The site on this DUF2750 domain-containing protein from a Myxococcales bacterium poses a mixed chemical problem. It offers strand backbone in need of hydrogen-bond partners, hydrophobic methionine and tryptophan side chains, and charges of both signs. A binder, here a nanobody, has to cover the greasy parts without stranding the polar ones.

Target sequence: MHPDKFRNILAFDAPGRYDYFVRKVCDFEAIWGLYKEGWATGMTEHQASAIPVWPEREFAACCATGEWDGFTPKAIALHDFLDSWLPGATAEGRAFAIFPTPSEKAVTVESDRLLSDLRSEMASYT

Starting nanobody: QVQLQESGGGLVQAGGSLRLSCAVSGSSLSDYAVGWYRQAPGKQREFVASINTDGSTKYRDSVKGRFTISRDNAKNTVYLQMNSLKPEDTAVYYCNAMRASRGSFVGVREYWGQGTQVTVSS

Predicted structure:
Amino acid sequence: MHPDKFRNILAFDAPGRYDYFVRKVCDFEAIWGLYKEGWATGMTEHQASAIPVWPEREFAACCATGEWDGFTPKAIALHDFLDSWLPGATAEGRAFAIFPTPSEKAVTVESDRLLSDLRSEMASYT
Amino acid sequence: QVQLQESGGGLVQAGGSLRLSCAVSGSSLSDYAVGWYRQAPGKQREFVASINTDGSTKYRDSVKGRFTISRDNAKNTVYLQMNSLKPEDTAVYYCNAMRASRGSFVGVREYWGQGTQVTVSS
Repeated sequence: MHPDKFRNILAFDAPGRYDYFVRKVCDFEAIWGLYKEGWATGMTEHQASAIPVWPEREFAACCATGEWDGFTPKAIALHDFLDSWLPGATAEGRAFAIFPTPSEKAVTVESDRLLSDLRSEMASYT
Repeated sequence: QVQLQESGGGLVQAGGSLRLSCAVSGSSLSDYAVGWYRQAPGKQREFVASINTDGSTKYRDSVKGRFTISRDNAKNTVYLQMNSLKPEDTAVYYCNAMRASRGSFVGVREYWGQGTQVTVSS
């Protein structure tokens, strides 16, 4: 990825990164998480557990710091995300933190809203 | 190295009560949000209840009014009081600890206990 493009996308506000995520995940058919003997998690200021996810490997990699030091990017196929991850997160009461950056908050979204937005975007490809 | 040990599970008749304990070692409980999860055979692990550092609580709808989570920072222990137990509450119960947020989304290490079995007979 060109350094200027990488920098410009990271400069989006949280709603802009959410929209970019939905579009690119549907285009690439892959979601990126951080993994080290288990998937990375985070806590919001409202004490909600949230799973961080990214649209591209490089964006996940730049967040592997602090409590996520030593984690590595790992791809999740879109179909696995829809069929397993979204229902599993609902059962465990976890949200998703969409495209966090090292310095900026993410949109936090529940599985049902994220599924709805992903399916709406996927419909535009048919 | 935070370690969690659950205890207090067992066999109980429907309508009965149990109190689960989650003993925390290796760190002070005062910095952690603690939750209880449960998993029955062949089912997805599900959220039951959580308690934050400020004492605020959350509950799965199906246990509200029957279960009470509490924390005792002096004993470094979190409790789950389970009343009016039903056969559908049968599961292995796990405690989970994550460092509480200090004002924004932060990455955290997630710690799990080994679980304690709860069996509710009709």

All structures and binding effects here are model predictions, not experimental findings. Numbering runs sequentially along each chain, without an antibody scheme, and residues belong to the nanobody unless marked as the target's.

At the start, CDR3 pairs its backbone with target T41 and M43, while framework residues Y37 and Q44 through F47 meet the target helix bearing G88, A91 and E92. Each mutant is built from and compared with the reference, meaning the best design so far.

## Mutant 1: G107→P + E110→S

In CDR3, G107 only brushes target T41, G42, E67 and W68, while E110 forms a salt bridge with target R94. Predicted affinity decreases sharply, and no reliable binding geometry emerges. Proline may distort the loop, or the lost charge pair may matter; this mutant cannot separate the two.

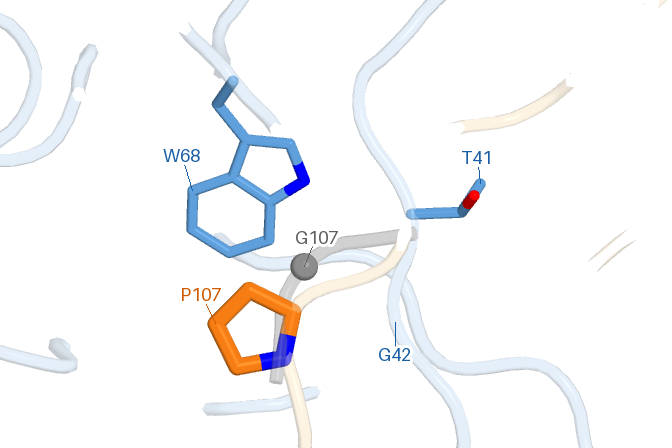
G107→P near target T41, G42 and W68, with the old side chain gray, the new one orange and target residues blue. In every panel, a dashed line is a polar contact in that particular model; the text counts only contacts that most of the models share.

## Mutant 2: G107→A + V108→G

Next to the lightly engaged G107, V108 pairs its backbone with target T41 and rests against target G42 and M43. The mutant scores level with the reference and is not kept. A107 now contacts target W68, and G108 keeps the pairing while adding a backbone hydrogen bond to that tryptophan. These gains may offset the loss of valine's packing.

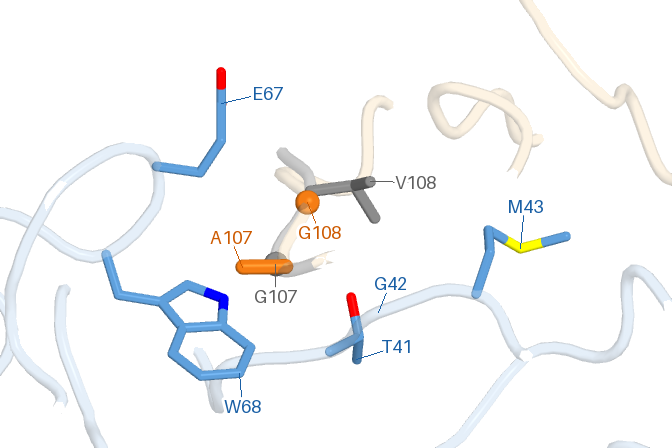
G107→A + V108→G with target T41, G42, M43, E67 and W68.

## Mutant 3: N52→D + S101→W + E110→T

N52 in CDR2 lies against target Q47, S101 in CDR3 touches target M43, and E110 pairs with target R94. The predicted effect is strongly negative, and the nanobody cannot be placed with confidence. Removing the salt bridge is again a suspect, as are the bulky tryptophan and the new charge at 52.

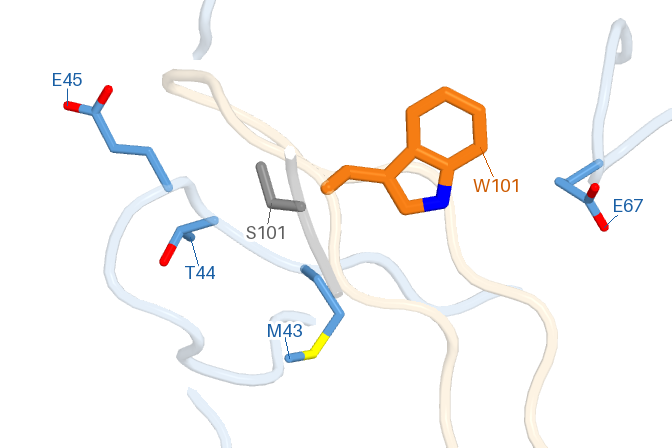
S101→W laid onto the earlier pose, near target M43, T44, E45 and E67.

## Mutant 4: G107→R + V108→G

G107 has no side chain to offer target W68, and V108 covers target G42 and M43. This pair underperforms in silico, although R107 reaches the tryptophan and hydrogen-bonds to the backbone of target C63 and T101. Only position 107 differs from mutant 2, so arginine appears less suitable than alanine, perhaps because partly burying its charge costs more than the bonds repay.

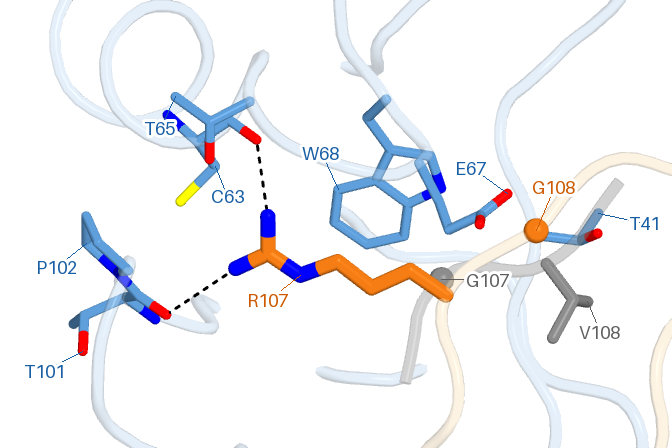
G107→R + V108→G with target T41, C63, W68 and T101.

## Mutant 5: S104→N + V106→F

In CDR3, S104 grazes target M43, E45 and K105, and V106 pairs backbone to backbone with target M43. The mutant is expected to be a weaker binder. F106 loses that hydrogen bond without finding firm packing, and N104 stays peripheral. The ring may pull the loop off the strand, though neither replacement is tested alone.

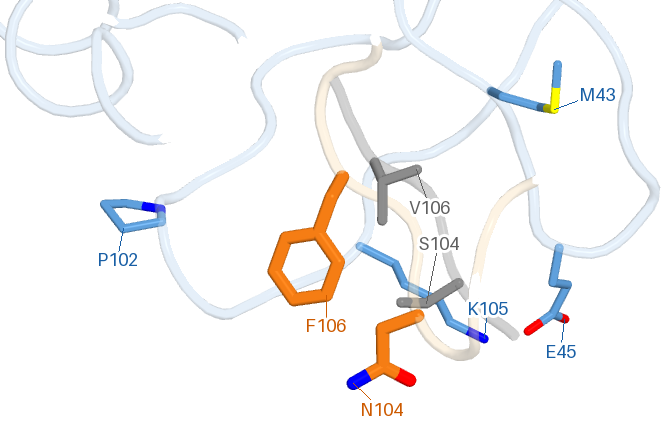
S104→N + V106→F with target M43, E45, P102 and K105.

## Mutant 6: G103→K + V108→G + E110→S

G103 in CDR3 skims target E45 and K105, V108 lies along the target strand, and E110 bridges to target R94. The mutant scores far below the reference, with no dependable pose. Since V108→G is tolerated in mutant 2, suspicion falls more on the added lysine or the missing carboxylate.

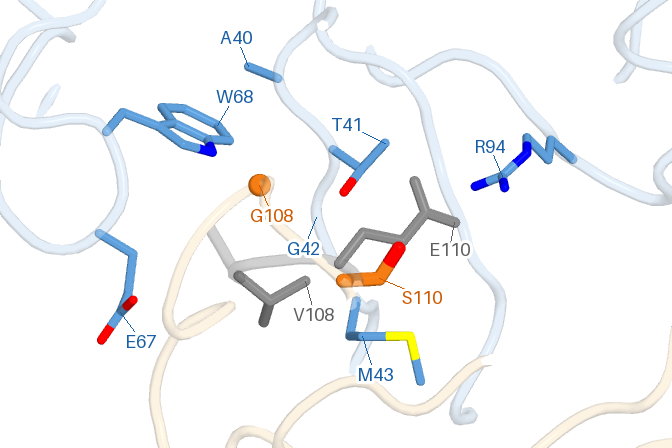
V108→G + E110→S laid onto the earlier pose, near target T41, M43, W68 and R94.

## Mutant 7: G107→Q

G107, in glancing contact with target E67 and W68, now changes alone. Predicted affinity increases, and this becomes the reference. Q107 lies against both residues and hydrogen-bonds to the backbone of target C63 and E67; in CDR2, T53 gains hydrogen bonds to target Q47. A neutral amide plausibly satisfies the target backbone without the cost of burying a charge.

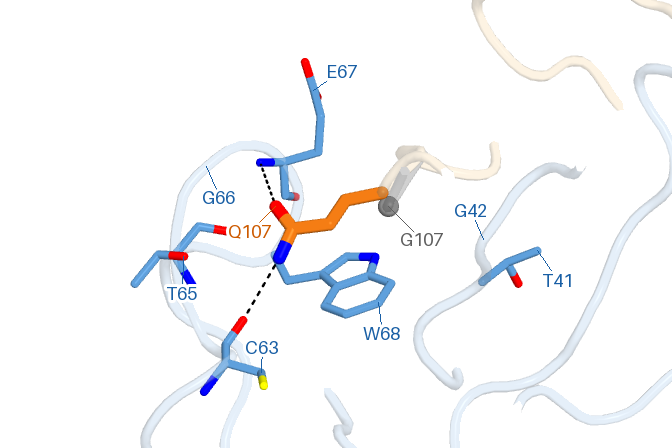
G107→Q with target C63, T65, G66, E67 and W68.

## Mutant 8: A33→R + V108→T

A33 in CDR1 touches target Q47, and V108 runs along target T41, G42 and M43. The mutant outperforms the reference in silico, and both replacements carry forward. R33 spans target M43 and Q47 and hydrogen-bonds to the latter's backbone, while T108, branched like valine, preserves the strand pairing. Arginine's reach is an attractive explanation, but its share is not isolated.

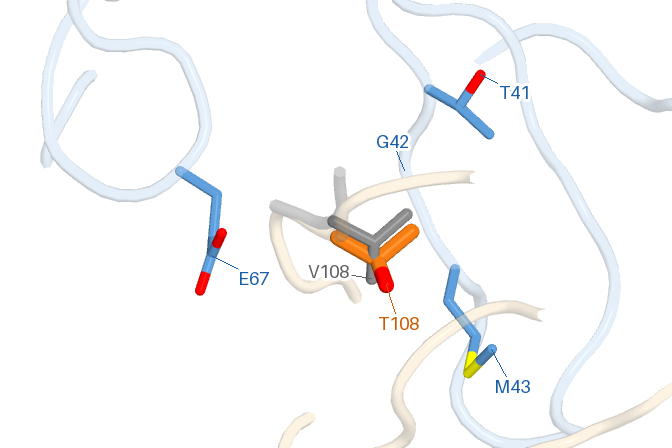
V108→T with target T41, G42, M43 and E67.

## Mutant 9: R99→G + G103→P + E110→I

In CDR3, R99 and G103 make only faint contact with target M43 and E45, respectively. E110 bonds to target T41 as well as R94. Predicted affinity decreases steeply, leaving no trustworthy complex. Isoleucine cannot replace those polar bonds, and the glycine and proline may also reshape the loop.

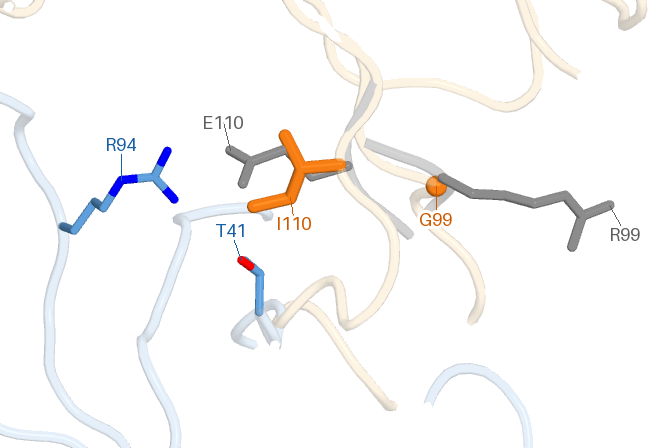
R99→G + E110→I laid onto the earlier pose, with target T41 and R94.

## Mutant 10: T53→Q + F105→A

T53 hydrogen-bonds to target Q47, and F105 in CDR3 nestles among target G42, M43, W68, A97 and P100. The mutant is expected to be a much weaker binder. Both new residues scarcely reach the target, and S104 loses a backbone bond to target E45. Emptying the ring's hydrophobic niche probably compounds the losses in CDR2.

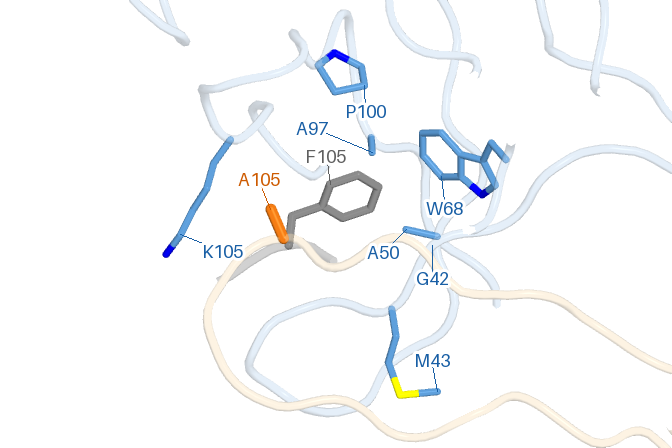
F105→A with target G42, M43, W68, A97 and P100.

## Mutant 11: R33→G + Q107→A + T108→V

R33 holds target M43 and Q47, Q107 bonds to the backbone of target C63, T65 and E67, and T108 pairs with target T41. The predicted effect is negative. V108 keeps the pairing, but G33 disengages, A107 retains only its contact with target W68, and T53 lets go of target Q47. The changes at 33 and 107 look the likelier causes.

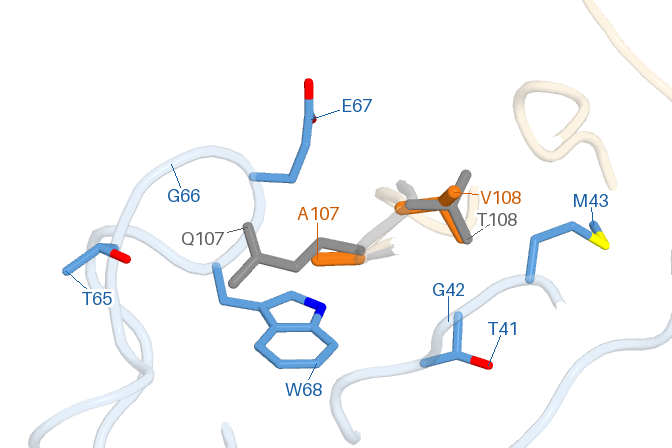
Q107→A + T108→V with target T41, M43, T65, E67 and W68.

## Mutant 12: R33→N + V106→Y + E110→L

R33 engages target M43 and Q47, V106 pairs with target M43, and E110 bonds to target T41 and R94. The mutant underperforms by a wide margin in silico, and its placement is uncertain. Three bonded positions change at once, so the result fits a need for an acid at 110 without proving it.

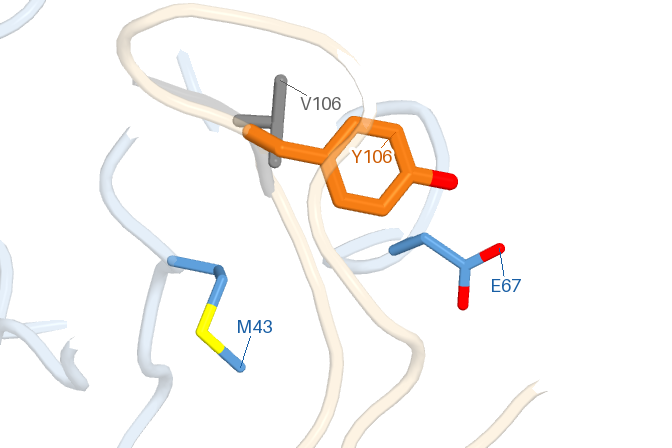
V106→Y with target M43 and E67.

## Mutant 13: V106→I + R109→H

V106 sits against target M43, and R109 in CDR3 forms a salt bridge with target E67. The mutant scores far below the reference and has no credible pose. Histidine, shorter and mostly neutral, probably cannot keep the bridge, although position 106 may also resist anything larger than valine.

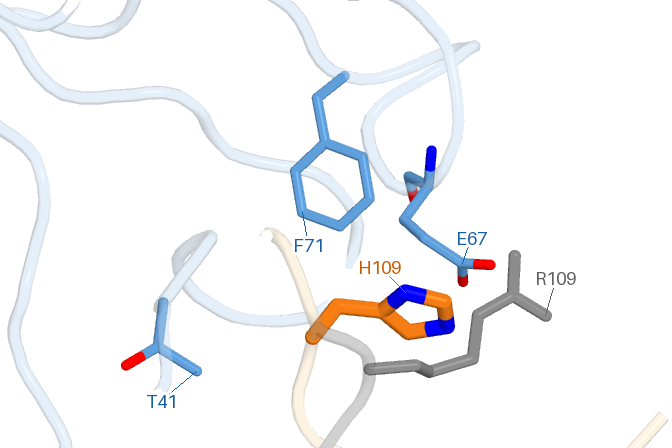
R109→H with target T41, E67 and F71.

## Mutant 14: R33→Y

R33 lies across target M43 and Q47 and bonds to the latter's backbone. Predicted affinity decreases greatly. Y33 keeps only the methionine contact, and T53 also loses its hold on target Q47. This single replacement suggests that bulk is not enough: arginine's flexible chain and hydrogen-bonding tip may help position the target glutamine for CDR2.

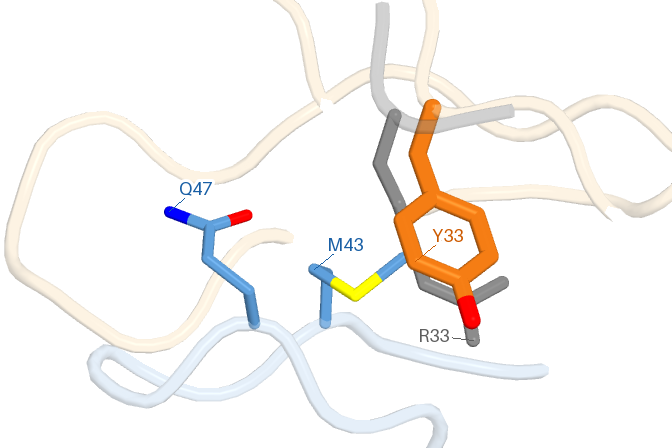
R33→Y with target M43 and Q47.

## Mutant 15: V34→M + S104→T + E110→D

V34 in CDR1 has no lasting target contact, S104 pairs its backbone with target E45, and E110 bonds to target T41 and R94. The predicted effect is positive, and all three replacements join the reference. T104 keeps the backbone bond, D110 keeps the salt bridge, and M34 stays off the interface. Framework R45 no longer sits close to target R94, which may ease repulsion, but the contacts do not show which replacement helps.

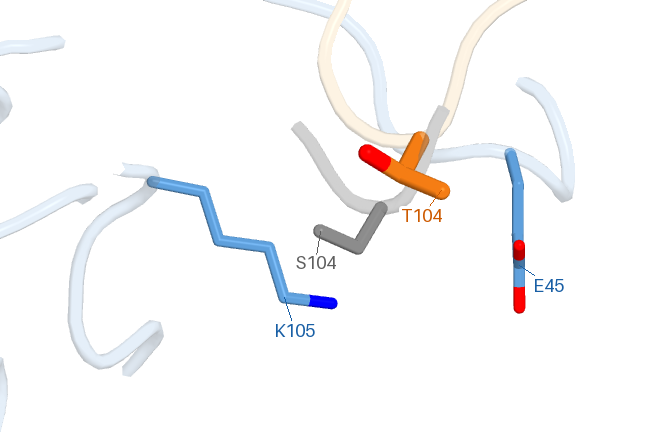
S104→T with target E45 and K105.

## Mutant 16: Q107→L

Q107 bonds to the backbone of target E67 and leans on target W68. The mutant is expected to be a far weaker binder. L107 finds hydrophobic company in target A40, P52, W54 and W68, but the bond to target E67 disappears and R33 loses target Q47. The new packing apparently cannot pay for these polar losses.

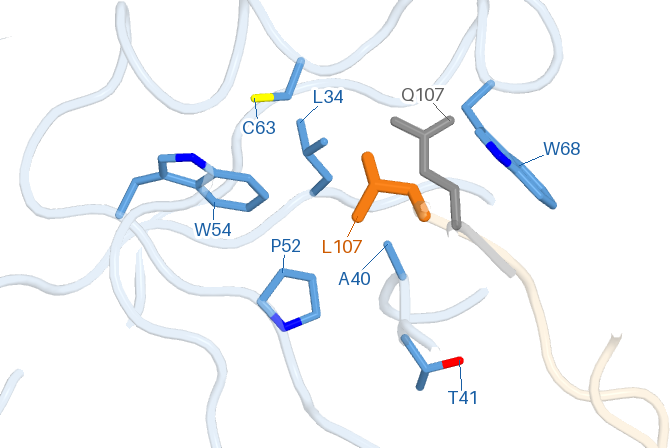
Q107→L with target A40, P52, W54 and W68.

## Mutant 17: F105→V

F105 rests on target G42, W68 and A97. The mutant scores below the reference. V105 makes no persistent contact, T104 loses its bond to target E45, and Q44 leaves the target helix. Valine is hydrophobic but seems too short to fill the ring's place.

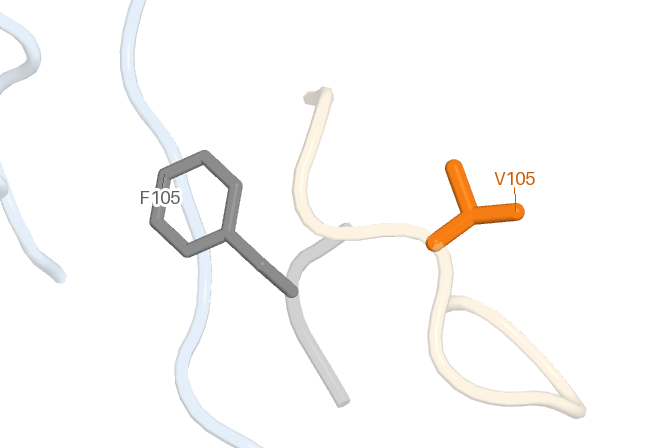
F105→V with the old binder laid onto the new pose and no target residue near enough to draw.

## Mutant 18: N52→T + A100→L + T108→A

N52 touches target Q47, A100 in CDR3 touches target M43, and T108 follows the target strand from T41 to M43. The predicted effect is strongly negative. Local contacts largely survive, and L100 even reaches target Q47, so they explain little. Farther away, Q44 and T104 lose their target contacts, hinting that the nanobody sits differently.

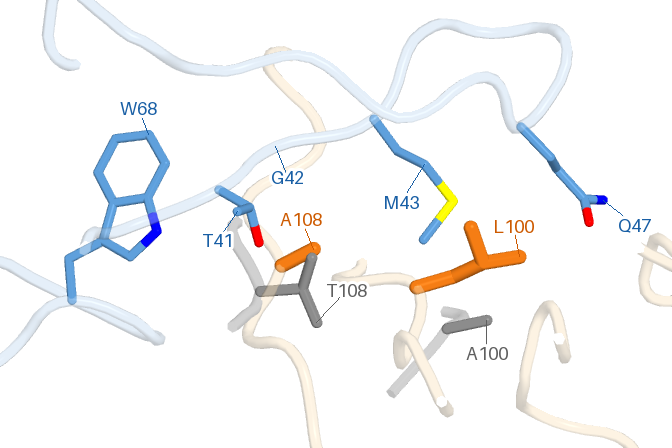
A100→L + T108→A with target T41, G42, M43, Q47 and W68.

## What the predictions favor

The best design is mutant 15, which carries A33→R + V34→M + S104→T + G107→Q + V108→T + E110→D and is expected to be a much stronger binder than the start. Its interface is modelled with confidence.

Final nanobody: QVQLQESGGGLVQAGGSLRLSCAVSGSSLSDYRMGWYRQAPGKQREFVASINTDGSTKYRDSVKGRFTISRDNAKNTVYLQMNSLKPEDTAVYYCNAMRASRGTFVQTRDYWGQGTQVTVSS

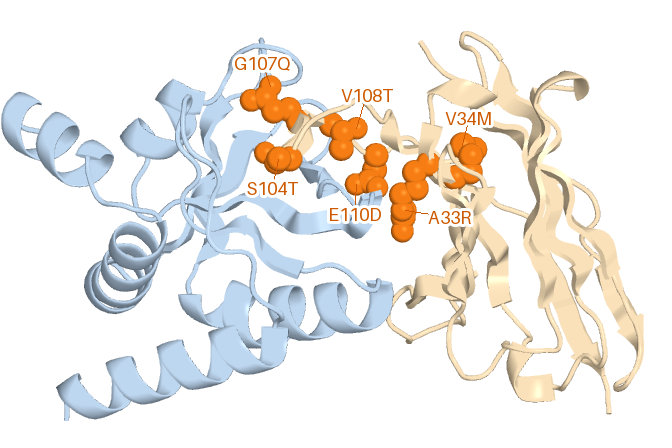
The final complex, with the target pale blue, the nanobody pale orange and side chains that differ from the start as orange spheres.

The predictions favor a CDR3 whose backbone follows the target's, with positions 104, 106 and 108 pairing with target E45, M43 and T41. Compact side chains such as threonine and valine suit these positions. The framework, never varied here, holds the target helix through the bond between F47 and target A91 and the salt bridge between R45 and target E92.

Single replacements give the clearest preferences: arginine at 33 to span target M43 and Q47, a phenyl ring at 105 beside target W68 and A97, and glutamine's neutral amide at 107 for the target backbone around E67. Combined replacements suggest, less firmly, an acid at 110 facing target R94, since every mutant lacking one loses a reliable pose, and they argue for keeping T53 and R109.

The predictions disfavor tyrosine at 33, small side chains at 105, and leucine or arginine at 107, even where new contacts appear. Prolines in CDR3 and larger residues at 106 also look best avoided, though they are seen only alongside other replacements.